Sixteen questions for a nanobody at a helical groove

The target is a winged helix-turn-helix transcriptional regulator from Hyphomicrobiales, and the binder is a nanobody. Every structure and every effect below is computed by a model; none has experimental confirmation. Residues are counted straight along each chain, not by an antibody numbering scheme.

Target sequence: MLSKRVYAVNMKSDDASTALSALFLDIFRANARLTMAGDQLVSPLGLTSARWQILGAVAMAPAPQPVAHIARDMGSTRQGVQRLVNELLDGGFVELRENPHHRRAKLVCLTAKGRQAMDEIGKVQRPWVDGLAEGLDAPKIAVAAAVLEHLKRKLEEGIGATGDGSE

Starting design: QVQLVESGGGLVQAGGSLRLSCAASGFNPNIIHAHWYRQAPGKEREWVAAIVIKTGETHYADSVKGRFTISRDNAKNTVYLQMNSLKPEDTAVYYCNVTEDRGLLGFKYYWGQGTQVTVSA

Computed backbone of the complex, before any changes:
């Protein structure tokens, strides 16, 4: 079956909108597969792909941040992130610290268990990524990353421009 | 392999100052953050300050904001904590920590063995 025939054949020619629309479908499908693979990768650590992503966002921040900040950084709802943080609290991967500037917005901090989990993930992800990278080269990956970065930027601008006054 | 050695701890009277150093060997371009943590007797280890290695952006726990300054010298692979206006509550073992970004939401954390800071009343 040539299910991608329409998607791939004319990506360069004269229909960037059609090519981009096809790419959106590929992004959604790849995300689903990465989520499933991630669940399998981190399940021995008591994590899921979703909890892993929250834990990673906490670890990437140079300083502890409240849930609302994490949600903005991830482009996720506050309620959804709060639920995942509660699960990480229950699992002992994070803890809450007082935030004197915001009495309700406690800071999400990694515990020793959380830091150890991120370290163990680092060890198991390398052979997994190496396997996925077979047949790819760095220039192709860089082009894909640039397209994704462009798309993210345009969507963030559009959200800011249209979210306040669609009437 | 990153290894961290803290120094500069000691005994100081309240109101005094100390400068801690954290010398790193094996520093690599994927080290993204450096931190100071501290642990008082009988208490959990707590975060004190952070610096973003690439940009120099700094962050502080409220308990030390305005009194402590984190800095780095990337040429010497050294991170500093200048501690001014010390209080007895600052008494703790101070630990240097760095974060290595291993991609795809994986991180490795390196810890020093700590240096004792004691602030007498």
């Amino acid at each position: 079956m040539l299910s991608k025939r329409v998607y791939a054949v004319n990506m360069k020619s004269d229909d960037a909108s059609t090519a981009l629309s096809a790419l959106f479908l590929d992004i959604f499908r790849a995300n689903a597969r990465l989520t499933m693979a991630g669940d399998q990768l981190v399940s021995p650590l008591g994590l899921t792909s979703a909890r892993w992503q929250i834990l990673g966002a906490v670890a990437m921040a140079p300083a502890p941040q409240p849930v609302a900040h994490i949600a903005r950084d991830m482009g996720s709802t506050r309620q959804g992130v709060q639920r995942l943080v509660n699960e990480l609290l229950d699992g002992g991967f994070v803890e809450l610290r007082e935030n004197p500037h915001h009495r309700r917005a406690k800071l999400v901090c990694l515990t020793a268990k959380g830091r150890q989990a991120m370290d163990e993930i680092g060890k198991v992800q390398r052979p997994w990524v190496d396997g996925l990278a077979e047949g790819l080269d760095a220039p192709k990956i860089a082009v894909a990353a640039a397209v994704l970065e462009h798309l993210k930027r345009k969507l963030e601008e559009g959200i800011g421009a249209t979210g306040d006054g669609s009437e | 392999q990153v290894q961290l050695v803290e120094s500069g701890g000691g005994l100081v009277q309240a109101g005094g100052s100390l400068r801690l150093s954290c010398a790193a060997s094996g520093f690599n371009p994927n080290i993204i953050h450096a931190h100071w943590y501290r642990q008082a007797p009988g208490k959990e280890r707590e975060w004190v300050a952070a610096i973003v290695i690439k940009t120099g952006e700094t962050h502080y726990a409220d308990s030390v904001k305005g009194r402590f300054t984190i800095s780095r010298d990337n040429a010497k692979n050294t991170v500093y904590l200048q501690m001014n206006s010390l209080k007895p509550e600052d008494t703790a073992v101070y630990y240097c920590n760095v974060t290595e970004d291993r991609g795809l939401l994986g991180f490795k954390y390196y810890w020093g063995q700590g240096t004792q800071v004691t602030v007498s009343a």

How does the starting design sit? In the model, its CDR3 does much of the work. Leu104 lies against the target's Trp52, Gln125 and Trp128, and Leu105 against Trp52, Gln53 and Gly56. Phe107 fills a pocket lined by Gly56, Ala59, Met60 and Met118, while its backbone pairs with Met118 and Asp119. Lys108 forms a salt bridge with Asp119, and Tyr109 rests on Arg115. Elsewhere, the binder's His33, His35, Val52 and His59 gather around the target's Pro62, and Asp62 hydrogen-bonds to His101. This is the first incumbent, the design each new variant must beat.

Quick sanity check on L105P + Y109F, both in CDR3: gain, loss, or wash? A predicted gain. Pro105 keeps Leu105's contacts with Trp52, Gln53 and Gly56, including the backbone hydrogen bond to Trp52. Phe109 still touches Arg115 and adds Leu110. Dropping the tyrosine's hydroxyl may suit that greasy neighbor, though the pair was only tried together. Both substitutions carry forward.

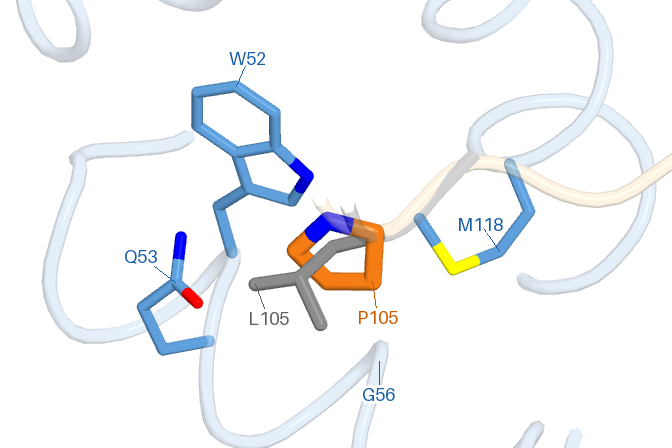
Close-up of L105P, old side chain gray and new one orange, with target residues Trp52, Gln53, Gly56 and Met118 in blue. Dashes in these pictures mark polar contacts in a single prediction; the description keeps to bonds found in a majority of the models.

Is H33F + L104F + P105L, one change in CDR1 and two in CDR3, neutral as far as binding goes? No, it's predicted to be beneficial. Phe33 keeps His33's contacts with Ala61 and Pro62 and reaches Met60. Phe104 holds Trp52 and Trp128 and adds Gln125 and Val129. Leu105 returns with the same contacts Pro105 had. Larger nonpolar rings plausibly suit these surfaces, but the credit can't be divided. This variant becomes the incumbent, with Phe33, Phe104, Leu105 and Phe109.

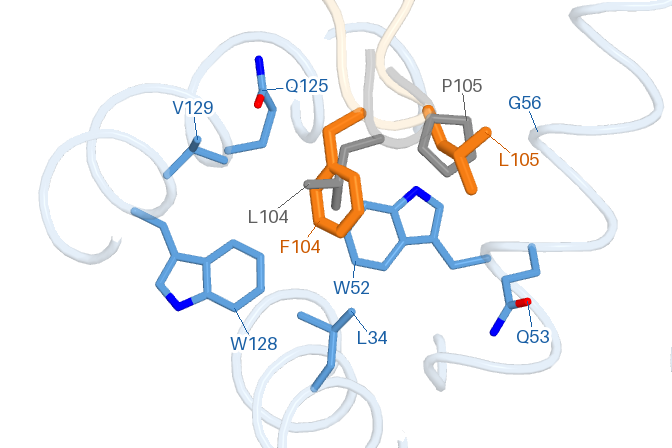
Close-up of P105L and L104F with target residues Leu34, Trp52, Gln53, Gly56, Gln125, Trp128 and Val129.

Before I put D101F + F104S on the order sheet, tell me: does it hurt binding to the target? Yes, predicted binding suffers badly, and the model no longer places the binder with confidence. Asp101 had only a glancing contact with Met60, whereas Phe104 was buried against Trp52, Gln125, Trp128 and Val129. Small, polar serine probably can't replace that ring, although Phe101 may also contribute. The incumbent stays.

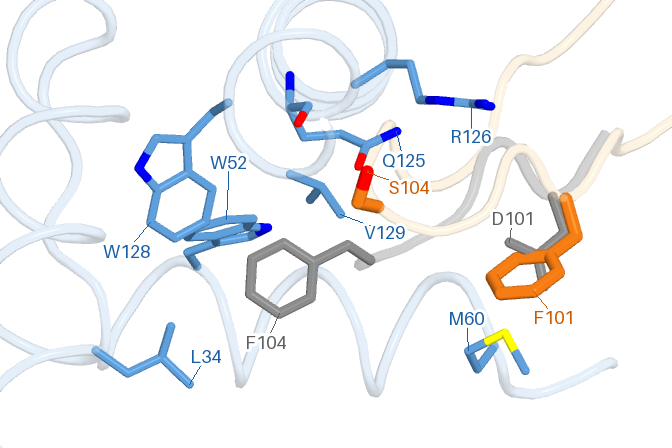
Close-up of F104S and D101F, laid onto the incumbent's pose, with target residues Leu34, Trp52, Met60, Gln125, Arg126, Trp128 and Val129.

Quick sanity check on H35I, in CDR1, + F107T, in CDR3: gain, loss, or wash? A large predicted loss, with no dependable placement of the variant. His35 only grazed Pro62. Phe107 sat among Ala59, Met60 and Met118, and threonine, smaller and more polar, likely leaves much of that pocket empty. Neither substitution is kept.

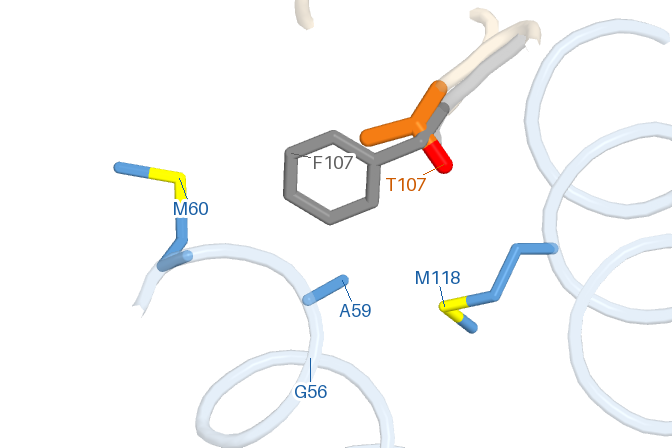
Close-up of F107T, laid onto the incumbent's pose, with target residues Gly56, Ala59, Met60 and Met118.

Is F107W + F109L a neutral change as far as binding goes? No, it's predicted to be strongly detrimental, and the binding mode becomes uncertain. Phe107 occupied the Ala59, Met60 and Met118 pocket; Phe109 touched Leu110, Arg115 and Met118. Tryptophan may be too bulky for the first spot, and leucine gives up the second ring, but the variant doesn't say which matters more. The incumbent is unchanged.

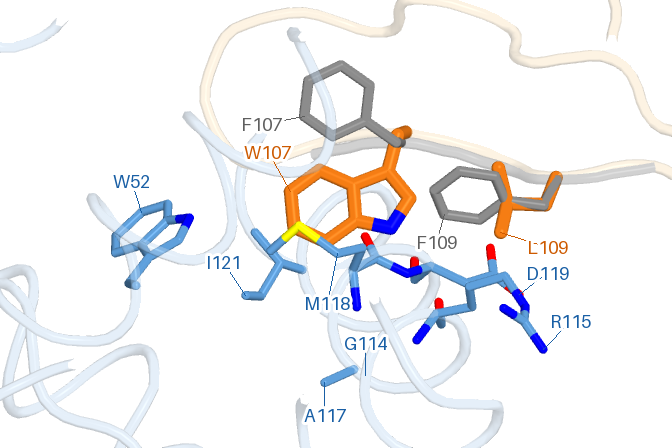
Close-up of F107W and F109L, laid onto the incumbent's pose, with target residues Trp52, Gly114, Arg115, Ala117, Met118, Asp119 and Ile121.

Before I put T99G + D101K on the order sheet, tell me: does it hurt binding to the target? Yes, binding is predicted to suffer. Thr99, in CDR3, had no steady target contact, and neither does Gly99. Lys101 does settle on Met60, where Asp101 had only brushed it. But the backbone hydrogen bonds from Arg102 and Gly103 to Gln125 disappear, and one from Phe104 takes their place as its ring leaves Gln125. That exchange may explain the loss. The incumbent carries on.

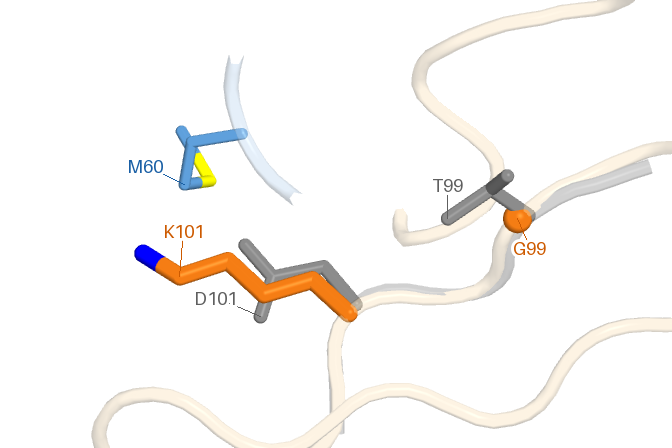
Close-up of D101K and T99G with target residue Met60.

Quick sanity check on R102S + G103H, neighbors in CDR3: gain, loss, or wash? A predicted loss. In the incumbent, both residues make backbone hydrogen bonds to Gln125, and Arg102 also touches Gly122. Ser102 and His103 hold no steady contact at all, and Phe104 loses Trp128 as well. Losing those backbone anchors is the likeliest reason. Both substitutions are dropped.

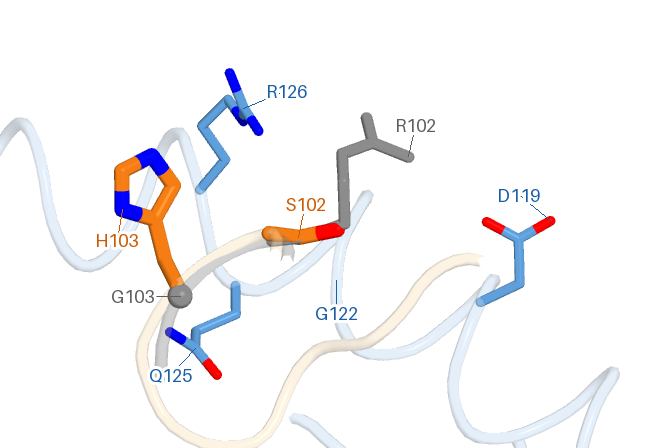
Close-up of R102S and G103H with target residues Asp119, Gly122, Gln125 and Arg126.

Is R102H + F107Y, again in CDR3, a neutral change as far as binding goes? No, it's predicted to be detrimental. Yet His102 keeps the contact with Gly122 and the backbone bond to Gln125, and Tyr107 keeps Phe107's neighbors and its backbone pairing with Met118 and Asp119. The contacts don't account for the drop. One possibility is that tyrosine's added hydroxyl is unwelcome in a greasy pocket. The incumbent holds.

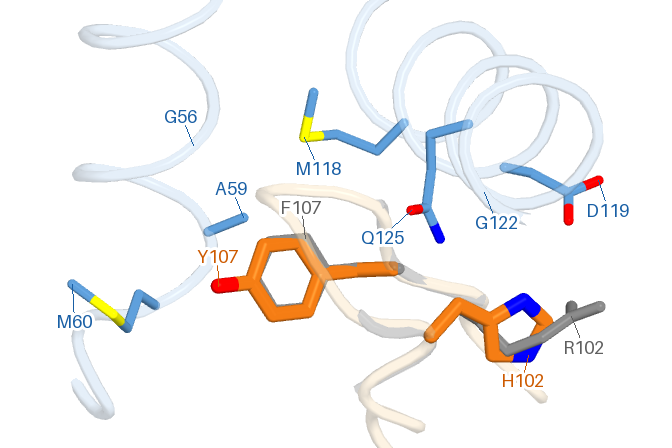
Close-up of F107Y and R102H with target residues Gly56, Ala59, Met60, Met118, Asp119, Gly122 and Gln125.

Before I put F104V + F107S + F109I on the order sheet, tell me: does it hurt binding to the target? Yes, predicted binding suffers greatly, and the model can't commit to a pose. Three CDR3 rings go at once: Phe104 from the Trp52 and Trp128 surface, Phe107 from the Met60 and Met118 pocket, and Phe109 from beside Leu110 and Arg115. The smaller side chains probably cover too little, but the blame can't be shared out. All three phenylalanines remain.

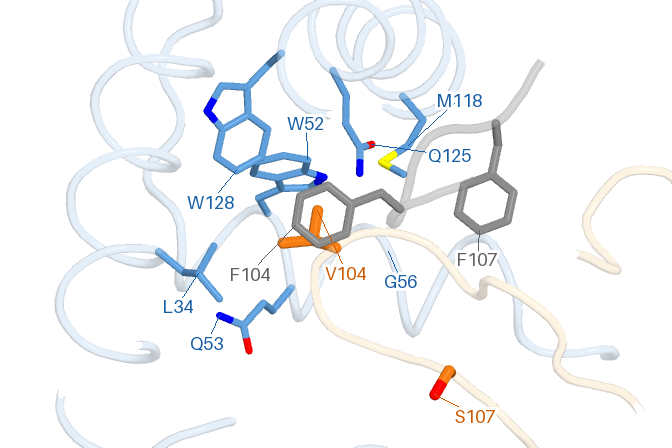
Close-up of F104V and F107S with target residues Leu34, Trp52, Gln53, Gly56, Met118, Gln125 and Trp128.

Quick sanity check on F33L, in CDR1, + A50G, in CDR2, + F104K, in CDR3: gain, loss, or wash? A large predicted loss, and the interface is no longer modelled reliably. Phe33 had covered Met60, Ala61 and Pro62, while Ala50 scarcely met Pro62. The most drastic change is at 104, where a charged lysine replaces a ring set against two tryptophans and a valine. That is a plausible cause, not an isolated one. The incumbent stays put.

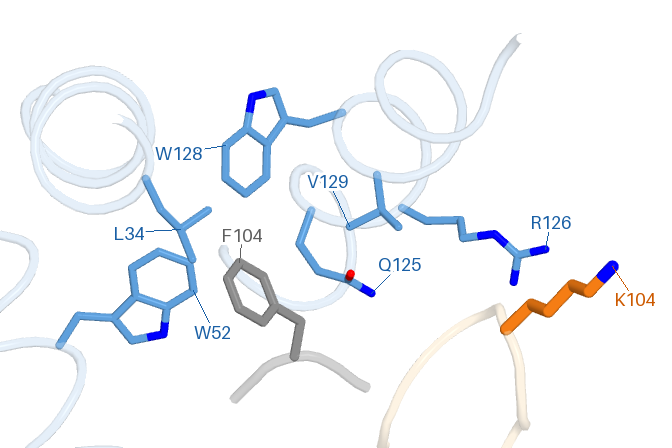
Close-up of F104K, laid onto the incumbent's pose, with target residues Leu34, Trp52, Gln125, Arg126, Trp128 and Val129.

Is T99Q + D101K a neutral change as far as binding goes? Yes, it's predicted to be about neutral. Lys101 was seen earlier beside Gly99, in a variant predicted to be worse. Here it again sits on Met60, and the hydrogen bonding to Gln125 shifts to Phe104 in the same way. The difference is Gln99, whose side chain hydrogen-bonds to the backbone of Ala59, which may offset the cost. With no predicted advantage, the variant isn't adopted.

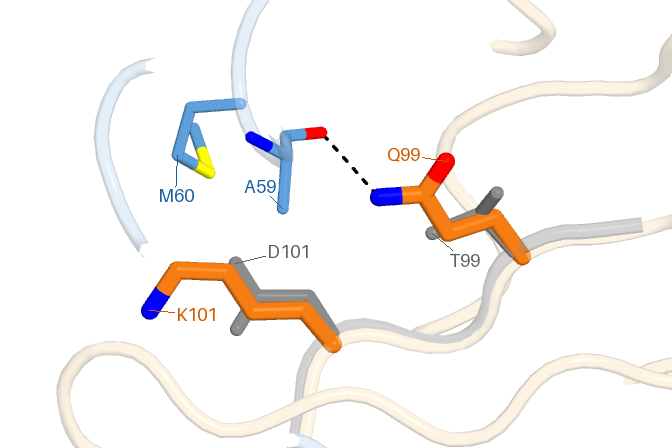
Close-up of D101K and T99Q with target residues Ala59 and Met60.

Before I put H35F + F109L on the order sheet, tell me: does it hurt binding to the target? Yes, predicted binding suffers heavily, and the binder loses its well-defined position. Phe109 had touched Leu110, Arg115 and Met118. Leucine is nonpolar too, but it isn't aromatic, so the flat ring may matter here. Phe35 might equally disturb CDR1, where His35 made only slight contact with Pro62. The incumbent survives.

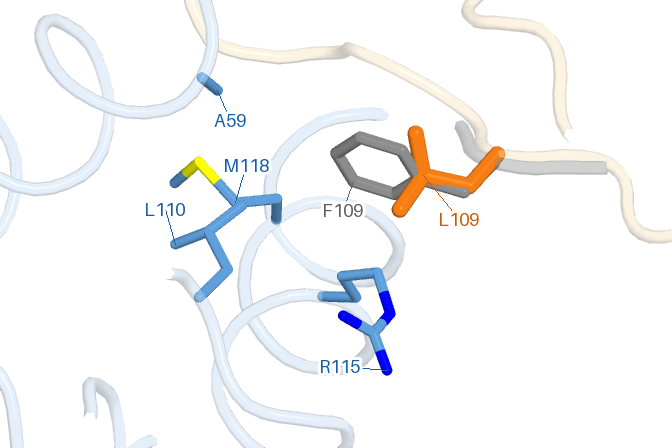
Close-up of F109L, laid onto the incumbent's pose, with target residues Ala59, Leu110, Arg115 and Met118.

Quick sanity check on K54L, in CDR2, + F104L, in CDR3: gain, loss, or wash? A large predicted loss, without a trustworthy pose. Lys54 had no steady target contact. Leu104 covers less than the phenylalanine that met Trp52, Gln125, Trp128 and Val129, which may be part of it. Still, the starting design carried Leu104 and sat in place, so that swap alone is an incomplete explanation. Neither change is taken up.

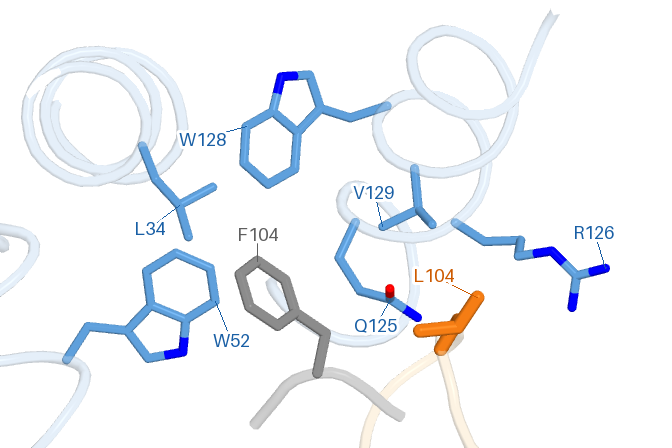
Close-up of F104L, laid onto the incumbent's pose, with target residues Leu34, Trp52, Gln125, Arg126, Trp128 and Val129.

Is H35M + V52E + G103T a neutral change as far as binding goes? No, it's predicted to be severely detrimental, and the model finds no convincing arrangement. Val52, in CDR2, had rested on Pro62, and a charged glutamate is a poor match for that nonpolar residue. Gly103 had supplied a backbone hydrogen bond to Gln125, and His35 a faint touch on Pro62. Any of the three could contribute. The incumbent remains.

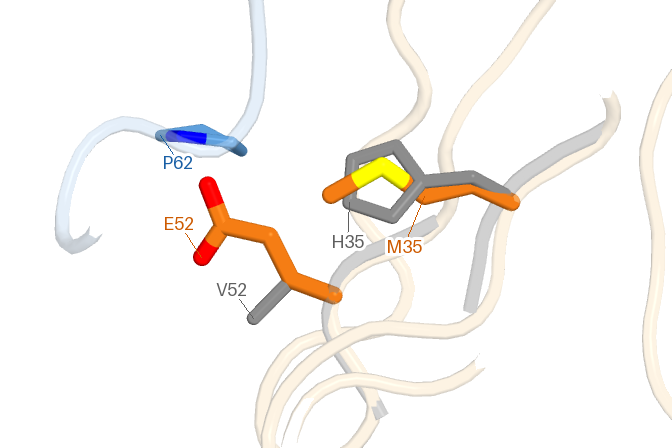
Close-up of H35M and V52E, laid onto the incumbent's pose, with target residue Pro62.

Before I put F33L + G106A on the order sheet, tell me: does it hurt binding to the target? No, it's predicted to be essentially neutral. Leu33 keeps Pro62 but lets go of Met60 and Ala61, while His35 picks up Pro62. In CDR3, Ala106 settles on Ile121 and Gln125, though Phe107 loses its backbone bond to Met118. These gains and losses may roughly cancel. The incumbent keeps Phe33 and Gly106.

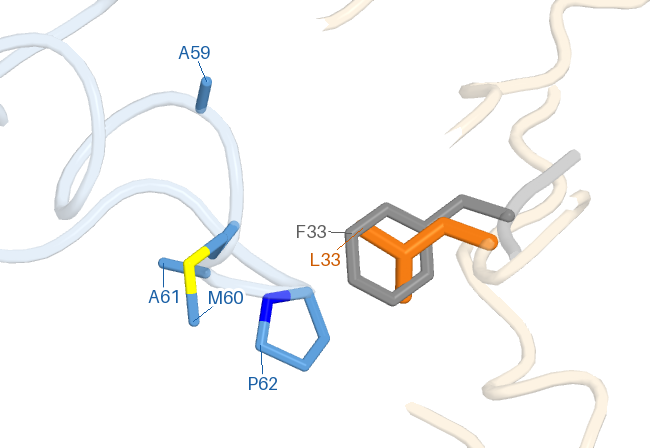
Close-up of F33L with target residues Ala59, Met60, Ala61 and Pro62.

Quick sanity check on I32P, in CDR1, + L105I, in CDR3: gain, loss, or wash? A large predicted loss, with the pose left unresolved. Ile32 barely met Met60, but Leu105 contacted Trp52, Gln53 and Gly56 and made a backbone hydrogen bond to Trp52. Pro105 once preserved all of that, so the site isn't strictly leucine-only. Pro32 may stiffen CDR1 unhelpfully, but the pair leaves the cause open. Neither substitution is accepted.

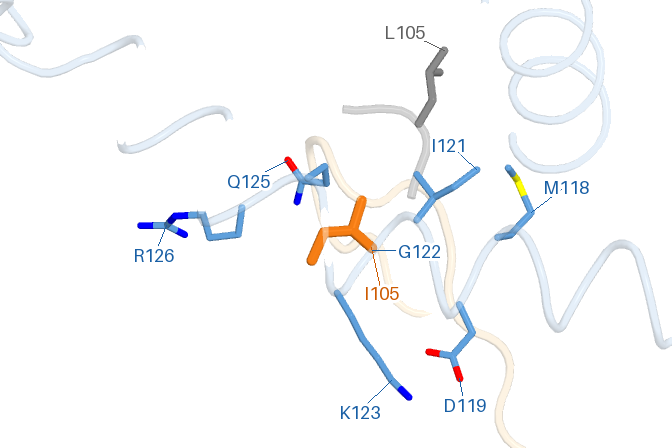
Close-up of L105I, laid onto the incumbent's pose, with target residues Met118, Asp119, Ile121, Gly122, Lys123, Gln125 and Arg126.

So the best design overall is the variant that brought in Phe33, Phe104 and Leu105 on top of Phe109. It differs from the start by H33F + L104F + Y109F and is predicted to be far better.

Final design: QVQLVESGGGLVQAGGSLRLSCAASGFNPNIIFAHWYRQAPGKEREWVAAIVIKTGETHYADSVKGRFTISRDNAKNTVYLQMNSLKPEDTAVYYCNVTEDRGFLGFKFYWGQGTQVTVSA

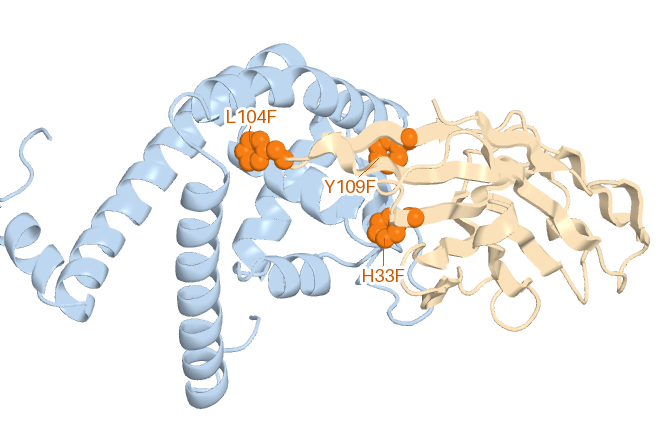
The whole final complex, target pale blue and binder pale orange, with the side chains that differ from the start as orange spheres.

What does this target want from a binder? The predictions favor three CDR3 phenylalanines. Phe104 covers Trp52, Trp128 and Val129; serine, valine, lysine and leucine there all appeared in variants that fell far behind. Phe107 fills the Ala59, Met60 and Met118 pocket, where threonine, serine and tryptophan came with large losses and tyrosine with a smaller one. Phe109 lies by Leu110, Arg115 and Met118, and leucine or isoleucine fared badly. Every one of those replacements had company, so the pattern is suggestive, not proven.

Between them, Leu105 suits Trp52, Gln53 and Gly56, and the backbone at 102 and 103 is best left free to hydrogen-bond with Gln125. Around Pro62, the predictions favor nonpolar contact: Phe33, with leucine apparently tolerable, and Val52 rather than a charge. His35 is safest left alone, since each variant that changed it collapsed, always alongside other substitutions. If Lys101 is used, Gln99 looks a better partner than Gly99. Lys108, facing Asp119, and Asp62, facing His101, offer sensible polar pairings, but neither was varied, so their importance remains an open question.